Design review: a nanobody against an archaeal acylphosphatase

Target, an archaeal acylphosphatase: MIRAHVIFEGKVQGVYFRAFVKKISDEMGINGWVKNLSDGNVEAVFEGEKDIVEKVIERCSTEHPRAIVRNTKISWEEPEHIIGFEIKY

Starting nanobody (VHH): QVQLVESGGGLVQTGGSLRLSCAASGRTFSNYAMGWFRQAPGKEREFVSSISGGGNIQFYANSVKGRFTISRDNAKNTVYLQMNSLKAEDTAVYYCAAPDDDYFSLTDPRKADYWGQGTQVTVSS

Co-folded model of the target and the binder:
């Protein structure tokens, strides 16, 4: 069980990116949340097994048809044992 | 024969900046995660930062987040670590590392198959 704190940088707002992140996280059983930041980037937290969390981050960074994710910055935190995956506003 | 060669270390004052380079030879690493680790005197080697093979996904230890930036130039087979806002606690020998496997990230030193010789970074007040 790990917790990843992630910043997605690029053209990631206004393209349904948060819904995309939730969809992938739900498909793969990863808990956490995603929200837009005032600087135009997207912040997320992912909790789960390390290999699965890493795969979710990779898919979120590369598979969206309209977003341009220029950088994905990741650090680890203590798990908070979040249940489910939600979009924060 | 695979070699990793670090450069760019030195003596710098607190608040200063340094840019480390890791030149890889003997093999192309463009599809491989690469990483930076450091070892202070009397301490174990610790993870600093890692970058995916394509360069767009970067990992940072919590202690360097917001201050250090990892990047790579795959045409030059080289990885960089930009270190800003340096603190005394950043004093260490910095090592570049690479795996034989195609790991997503290189954050565990036990998964590194190649190591550079290290470059000394000393931060003084």
């Amino acid at each position: 069980m790990i917790r990843a704190h992630v910043i997605f940088e690029g053209k990631v707002q206004g393209v349904y990116f948060r819904a995309f992140v939730k969809k992938i996280s739900d498909e793969m059983g990863i808990n956490g949340w995603v929200k837009n930041l005032s600087d135009g980037n997207v912040e997320a937290v992912f909790e789960g097994e390390k290999d699965i969390v890493e795969k979710v981050i990779e898919r979120c960074s590369t598979e969206h048809p309209r977003a341009i994710v220029r950088n994905t910055k990741i650090s680890w935190e203590e798990p908070e044992h979040i249940i489910g995956f939600e979009i924060k506003y | 024969q695979v070699q990793l060669v670090e450069s760019g270390g030195g003596l710098v004052q607190t608040g200063g900046s340094l840019r480390l380079s890791c030149a890889a030879s003997g093999r192309t690493f463009s599809n491989y995660a690469m990483g930076w680790f450091r070892q202070a005197p009397g301490k174990e080697r610790e993870f600093v930062s890692s970058i995916s093979g394509g360069g767009n996904i970067q990992f940072y230890a919590n202690s360097v987040k917001g201050r250090f930036t990892i990047s790579r130039d795959n045409a030059k087979n080289t990885v960089y670590l930009q270190m800003n806002s340096l603190k005394a606690e950043d004093t260490a020998v910095y090592y570049c590392a690479a795996p034989d496997d195609d790991y997503f990230s290189l954050t565990d030193p036990r998964k590194a198959d190649y190591w550079g010789q290290g470059t000394q970074v000393t931060v003084s007040s």

The site is a target strand, Arg70 to Glu77, and the adjacent helical surface, Lys50 to Ser61. Binder residues Asn56, Gln58 and Tyr60, in and just after CDR2, form backbone hydrogen bonds with target Thr72 and Ile74. Binder Ile57 and Phe59 lie against the target alongside them, framework Lys65 hydrogen-bonds to target His5 and Ser75, and Phe104 in CDR3 rests on the helix. Numbering is sequential along each chain, not by an antibody scheme.

Every structure and every effect on binding here is a computed prediction, not a measurement. Mutations are always in the binder, and each mutant is compared with the template, the best design up to that point.

1. Asn56Asp + Ser105Asn — predicted call: worse. In the template, CDR2 Asn56 bonds through its backbone to target Thr72, and CDR3 Ser105 grazes target Glu54. The mutant cannot be placed reliably on the target. The added charge or the larger side chain beside Glu54 could be responsible.

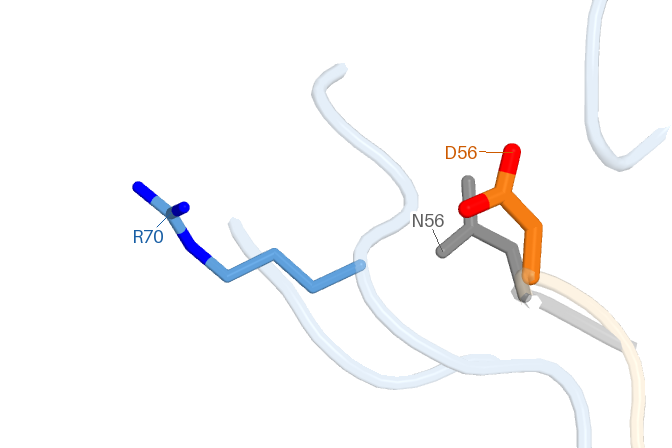
Asn56Asp near target Arg70, overlaid on the template's pose, with the old side chain gray, the new one orange and target residues blue. These views use one predicted model apiece and draw its polar contacts as dashes; the discussion ignores those that don't recur across predictions.

2. Phe59His + Ser105Pro is predicted to weaken binding, and leaves the pose uncertain. Phe59 in CDR2 covers target Ile74 and Trp76, a hydrophobic patch that probably suits polar histidine less well. Proline also removes a hydroxyl and constrains CDR3, so neither mutation can be singled out.

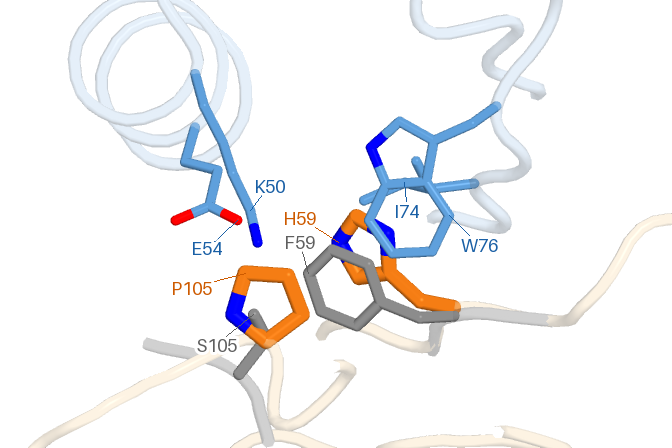
Phe59His + Ser105Pro overlaid on the template's pose, with target Lys50, Glu54, Ile74 and Trp76.

3. Once Thr107Ser is introduced, the predicted binding is neither tighter nor weaker. This CDR3 threonine only brushes target Lys50 and Trp76, whereas serine hydrogen-bonds to Lys50. The methyl group seems dispensable, and the new bond brings no evident gain. The template stays.

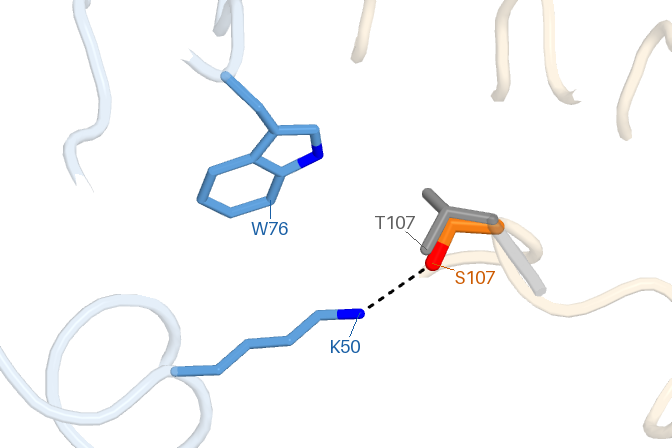
Thr107Ser with target Lys50 and Trp76.

4. After Asn31Asp + Gln58Met, the binder is expected to hold the target about as tightly as the template does. Position 31, in CDR1, has no lasting contact either way. Methionine gives up glutamine's hydrogen bond to target Asn71 but still lies against it and keeps the backbone bonds to Thr72 and Ile74. Elsewhere, binder Tyr60 and Asn62 gain contacts with target Trp76, and binder Thr107 with target Glu54, while contacts to target Lys73 and Ser75 go, as does Phe104's with Glu54. Gains and losses may cancel, and the template stays.

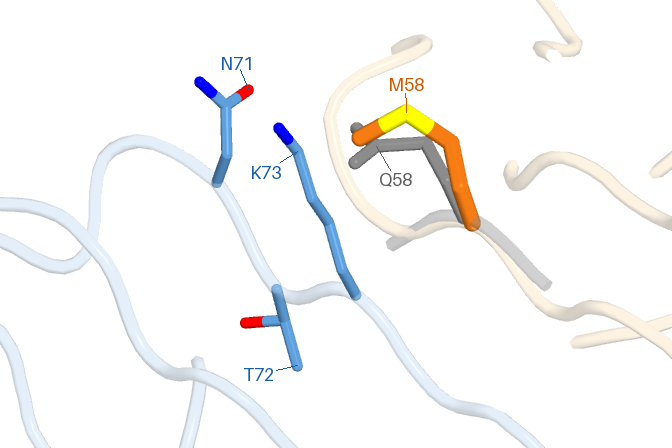
Gln58Met with target Asn71, Thr72 and Lys73.

5. With the template as the baseline, Phe104Glu lowers predicted affinity. The phenylalanine ring lies against target Glu54 and Glu58, and without it no dependable pose emerges. A carboxylate between two acidic residues probably adds repulsion while removing nonpolar cover.

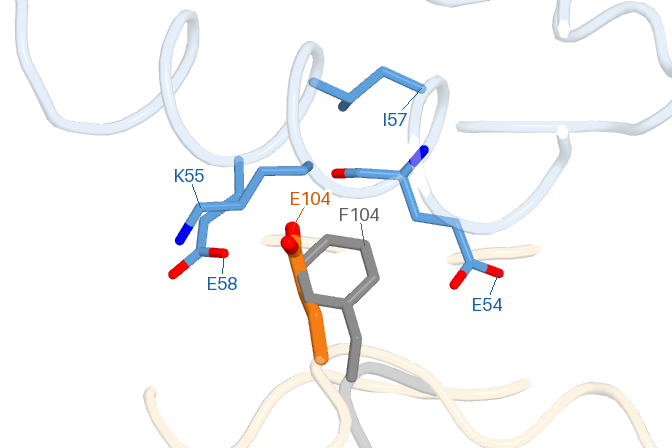
Phe104Glu with target Glu54, Lys55, Ile57 and Glu58.

6. Asn56Leu + Phe104Asn — computed call: worse. The mutant's placement is unclear. Small, polar asparagine is probably a poor substitute for the ring on the target helix, though leucine at 56, where the binder's backbone meets target Thr72, may share the cost.

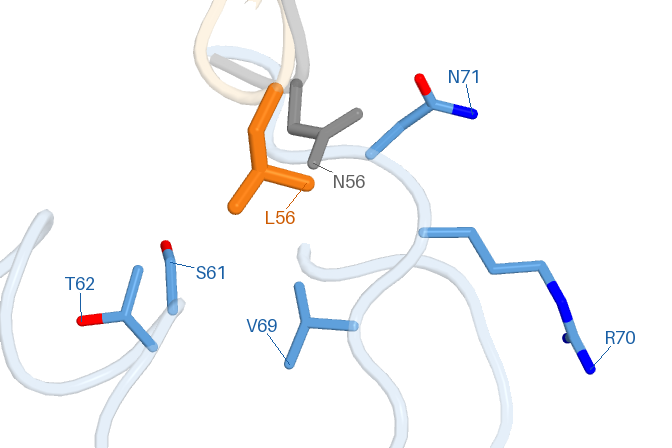
Asn56Leu with target Ser61, Thr62, Val69, Arg70 and Asn71.

7. Ile57Gly weakens predicted binding. Binder Ile57 spans helix and strand, touching target Ser61 and Thr72. Glycine removes that side chain and makes the CDR2 backbone more flexible, either of which could explain why the mutant finds no settled position.

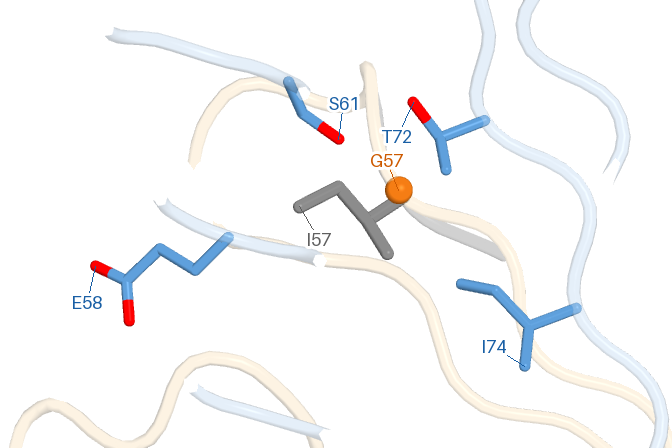
Ile57Gly with target Glu58, Ser61, Thr72 and Ile74.

8. Once Ile57Val is introduced, the design becomes a weaker binder by prediction. Valine keeps isoleucine's branching next to the backbone and is just one carbon smaller, yet the pose is again uncertain. Reaching target Ser61 and Thr72 may take the full side chain.

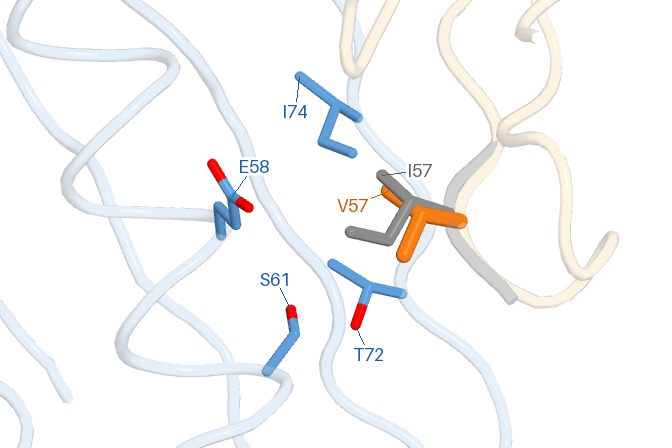
Ile57Val with target Glu58, Ser61, Thr72 and Ile74.

9. After Gln58Val + Phe104His, the modelled hold on the target is looser than the template's. No reliable complex is obtained. Valine is too short to mimic glutamine along target Asn71, and histidine offers a smaller, more polar ring to target Glu54 and Glu58. Either could account for the loss.

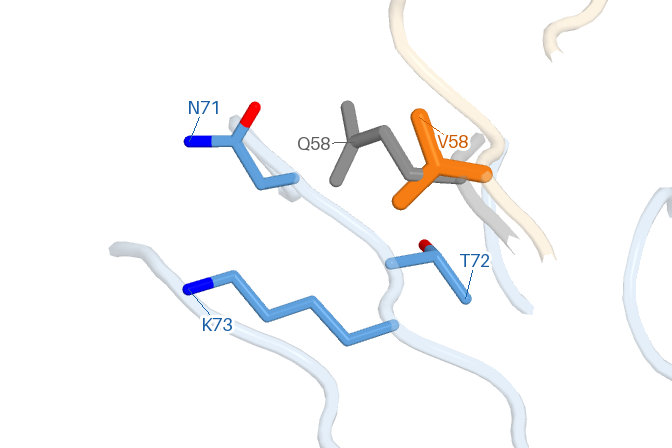
Gln58Val with target Asn71, Thr72 and Lys73.

10. Against the template, Ile57Leu lowers expected affinity, again without a well-defined pose. Leucine matches isoleucine in size and hydrophobicity but branches one carbon further out. Taken with glycine and valine, this suggests that the space by target Ser61 and Thr72 selects for shape as well as bulk.

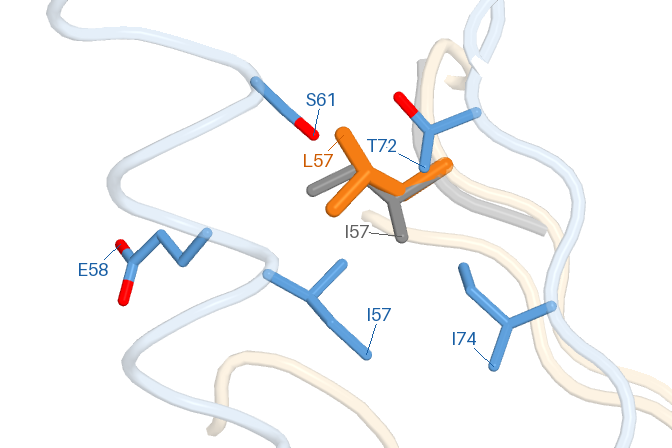
Binder Ile57Leu with target Ile57, Glu58, Ser61, Thr72 and Ile74.

11. Gln58Met + Asp113Leu — predicted call: better. Methionine loses the hydrogen bond to target Asn71, but now lies along both Asn71 and Lys73 with its backbone bonds intact. Position 113, in CDR3, stays off the target. Binder Tyr60 trades its contact with target Lys73 for a backbone bond to Trp76, and binder Lys65 loses its bond to target Ser75. Binder Thr107 bonds to target Glu54, and binder Lys111 forms a salt bridge with target Asp51. Gln58Met made no difference when paired with Asn31Asp, so its partner probably matters, but neither mutation is tested alone. Both enter the template.

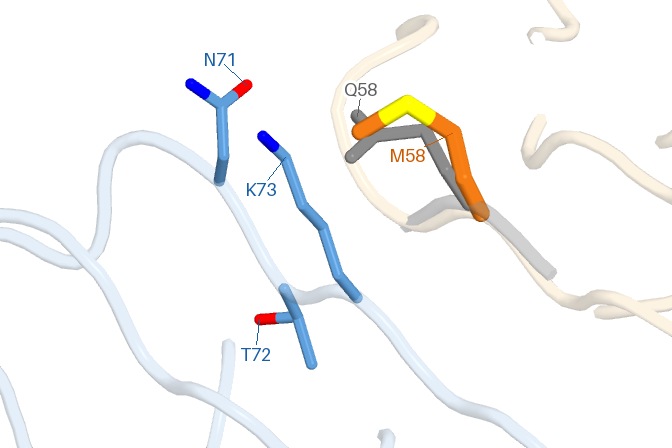
Gln58Met with target Asn71, Thr72 and Lys73.

12. Asp101Ala + Thr107Ser strengthens predicted binding. Position 101, in CDR3, has no stable contact before or after. Thr107 in this template engages target Lys50, Glu54 and Trp76, while serine keeps only a hydrogen bond to Lys50. The Lys111 salt bridge and binder Ile57's contact with target Ser61 also disappear, so contacts do not explain the gain. Thr107Ser alone was neutral on the starting design, which tentatively points to removing an acid from a loop facing an acidic helix. Both are carried forward.

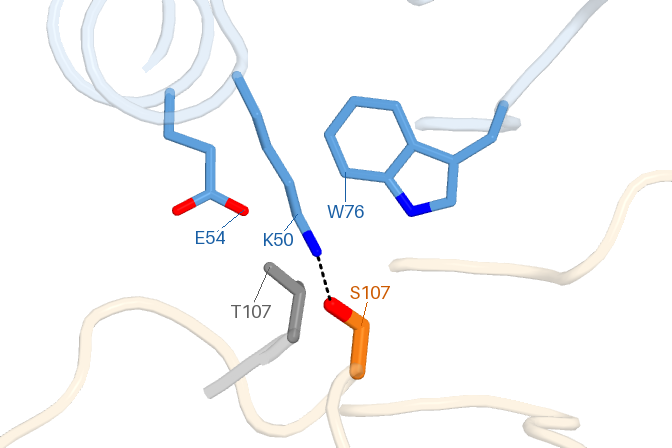
Thr107Ser with target Lys50, Glu54 and Trp76.

13. Once Gly55His + Asn56His is introduced, the nanobody is expected to be a weaker binder. His56 keeps the backbone bond to target Thr72, and position 55 loses only a glancing contact with target Asn71. That explains little; the CDR2 turn may need glycine's flexibility or lack room for two rings.

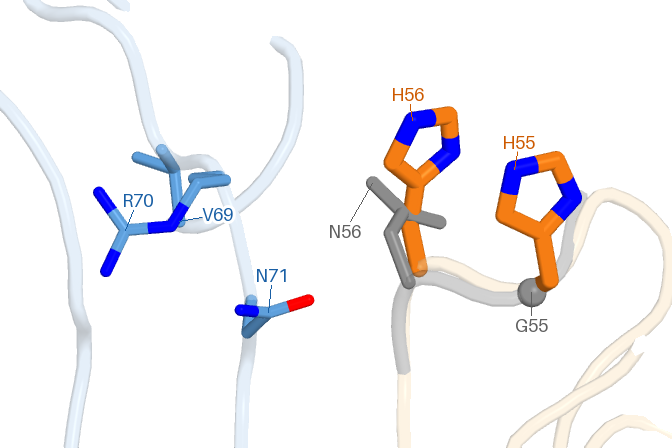
Gly55His + Asn56His with target Val69, Arg70 and Asn71.

14. After Asn56Arg + Ser105Tyr, the predicted hold is far looser than the template's, and the pose becomes unreliable. Ser105 in this template hydrogen-bonds to target Glu54, an arrangement that bulky tyrosine is unlikely to reproduce. Arginine adds length and charge where the binder meets target Thr72, so the cause remains unresolved.

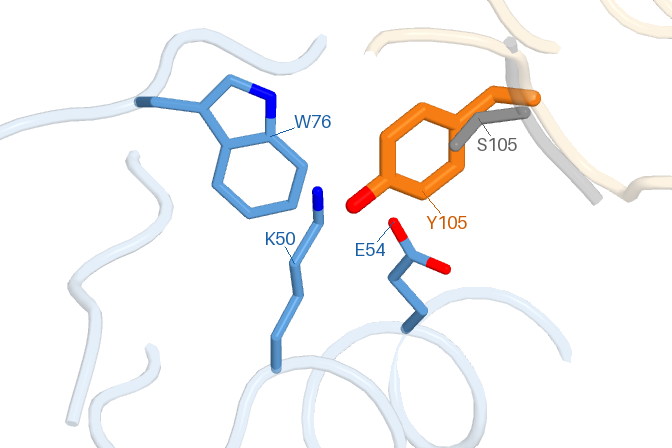
Ser105Tyr overlaid on the template's pose, with target Lys50, Glu54 and Trp76.

15. Relative to the template, Phe59Ile + Ser107Ala sharply lowers computed affinity. The mutant has no convincing placement. Isoleucine is hydrophobic but lacks the flat ring that covers target Ile74 and Trp76, and alanine lacks the hydroxyl for bonding to target Lys50. Either loss, or both, could be behind the drop.

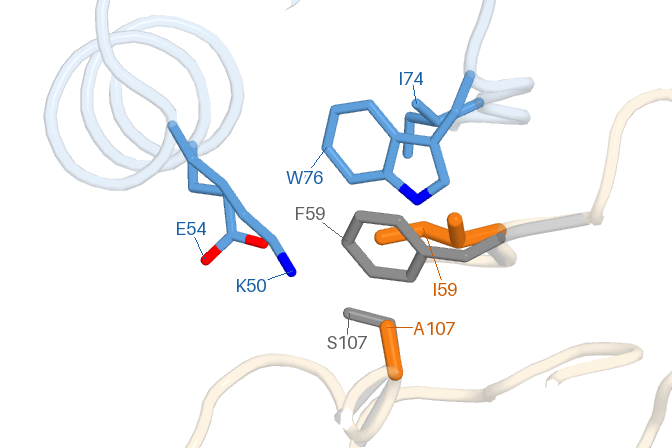
Phe59Ile + Ser107Ala overlaid on the template's pose, with target Lys50, Glu54, Ile74 and Trp76.

16. Gly54Lys — computed call: better. This CDR2 position makes no persistent contact as either residue, so direct interaction is not the evident cause. Lysine may restrict the loop or add long-range attraction to the target's acidic residues. It joins the template.

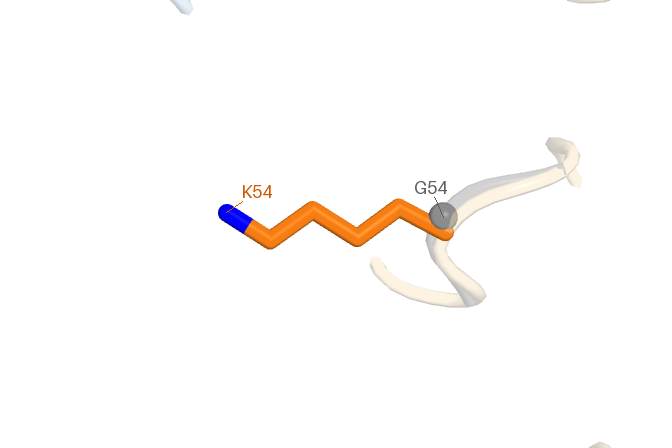
Gly54Lys, with no target residue near enough to draw.

17. Phe104Leu is predicted to strengthen binding. Leucine keeps the contacts with target Glu54 and Glu58, and binder Phe59 now reaches Glu54 too. Given the results with glutamate, asparagine and histidine, the position appears to need a nonpolar side chain but not a ring. The smaller leucine may let CDR2 settle closer to the helix, and it is kept.

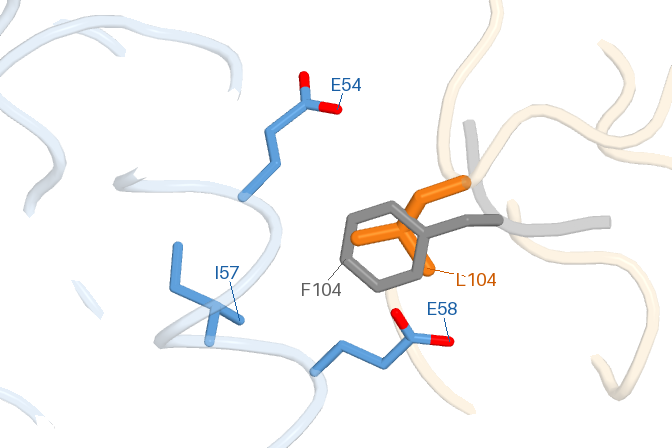
Phe104Leu with target Glu54, Ile57 and Glu58.

18. Once Pro99Ala is introduced, the modelled binder becomes weaker. Neither residue makes a regular contact with the target, so the effect is presumably indirect. Proline near the start of CDR3 may brace the loop that presents Leu104, Ser105 and Ser107.

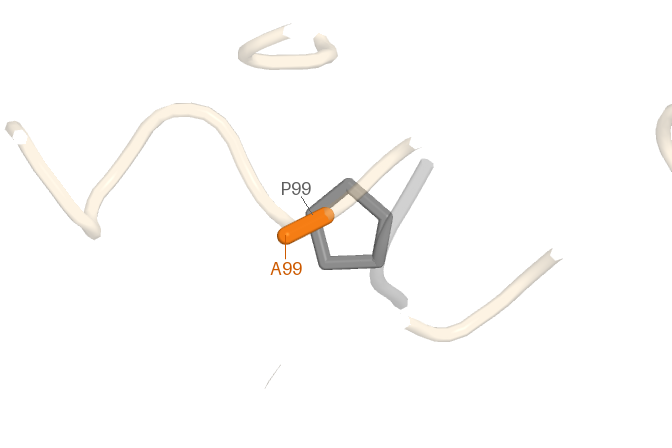
Pro99Ala, with no target residue within drawing range.

19. After Asn31Ser + Pro109Glu, the binder is predicted to hold the target more tightly than the template does. Neither position, in CDR1 and CDR3 respectively, has a lasting contact before or after. Binder Ser107, however, leaves target Lys50 to lie against Trp76 and hydrogen-bond to it. Removing the nearby proline may allow this shift, but the two mutations are not separated. Both are kept, even though one adds an acid, so net charge is not a sufficient guide.

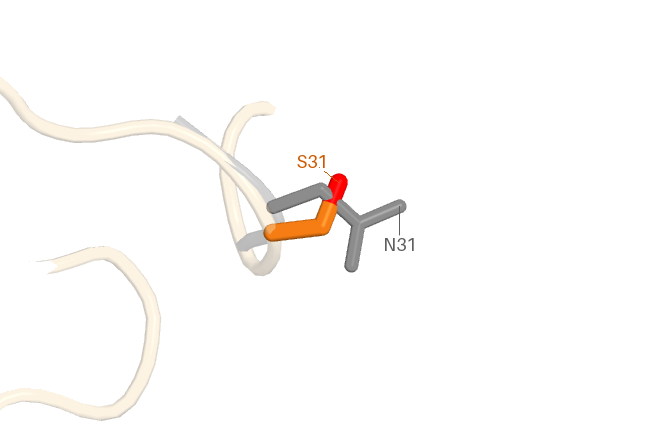
Asn31Ser, with no target residue close enough to show.

The best design carries Asn31Ser + Gly54Lys + Gln58Met + Asp101Ala + Phe104Leu + Thr107Ser + Pro109Glu + Asp113Leu. It is predicted to bind far better than the starting nanobody, with a confidently modelled interface.

Final sequence: QVQLVESGGGLVQTGGSLRLSCAASGRTFSSYAMGWFRQAPGKEREFVSSISGKGNIMFYANSVKGRFTISRDNAKNTVYLQMNSLKAEDTAVYYCAAPDADYLSLSDERKALYWGQGTQVTVSS

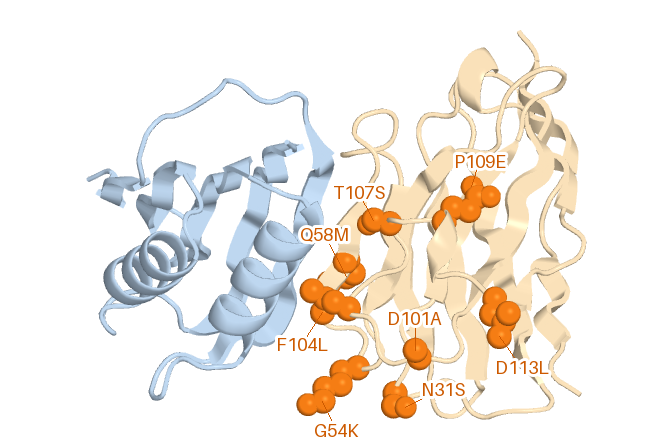
The whole final complex, with the target pale blue, the binder pale orange and side chains that differ from the start as orange spheres.

The predictions favor a binder that pairs with the target strand, through backbone bonds from binder positions 56, 58 and 60 to target Thr72, Ile74 and Trp76. On that scaffold they favor isoleucine specifically at 57, against target Thr72, and a long, unbranched side chain such as methionine at 58, along target Asn71 and Lys73. Phenylalanine at 59 covers target Glu54, Ile74 and Trp76, and framework Phe47 also meets Trp76.

On the helix, the favored arrangement is nonpolar leucine at binder position 104, over target Glu54 and Glu58. Small hydroxyl side chains at 105 and 107 bond to target Glu54 and Trp76. At the edges, binder Lys65 and Lys111 form salt bridges with target Glu77 and Asp51.

The predictions argue against acidic or polar residues at 104, against glycine, valine or leucine at 57, and against losing Pro99. Binder Gly55, Asn56, Phe59 and Ser105 also look best left alone, although they are changed only in double mutants. Positions outside the contact surface deserve attention, since Gly54Lys improves predicted binding without any steady contact of its own.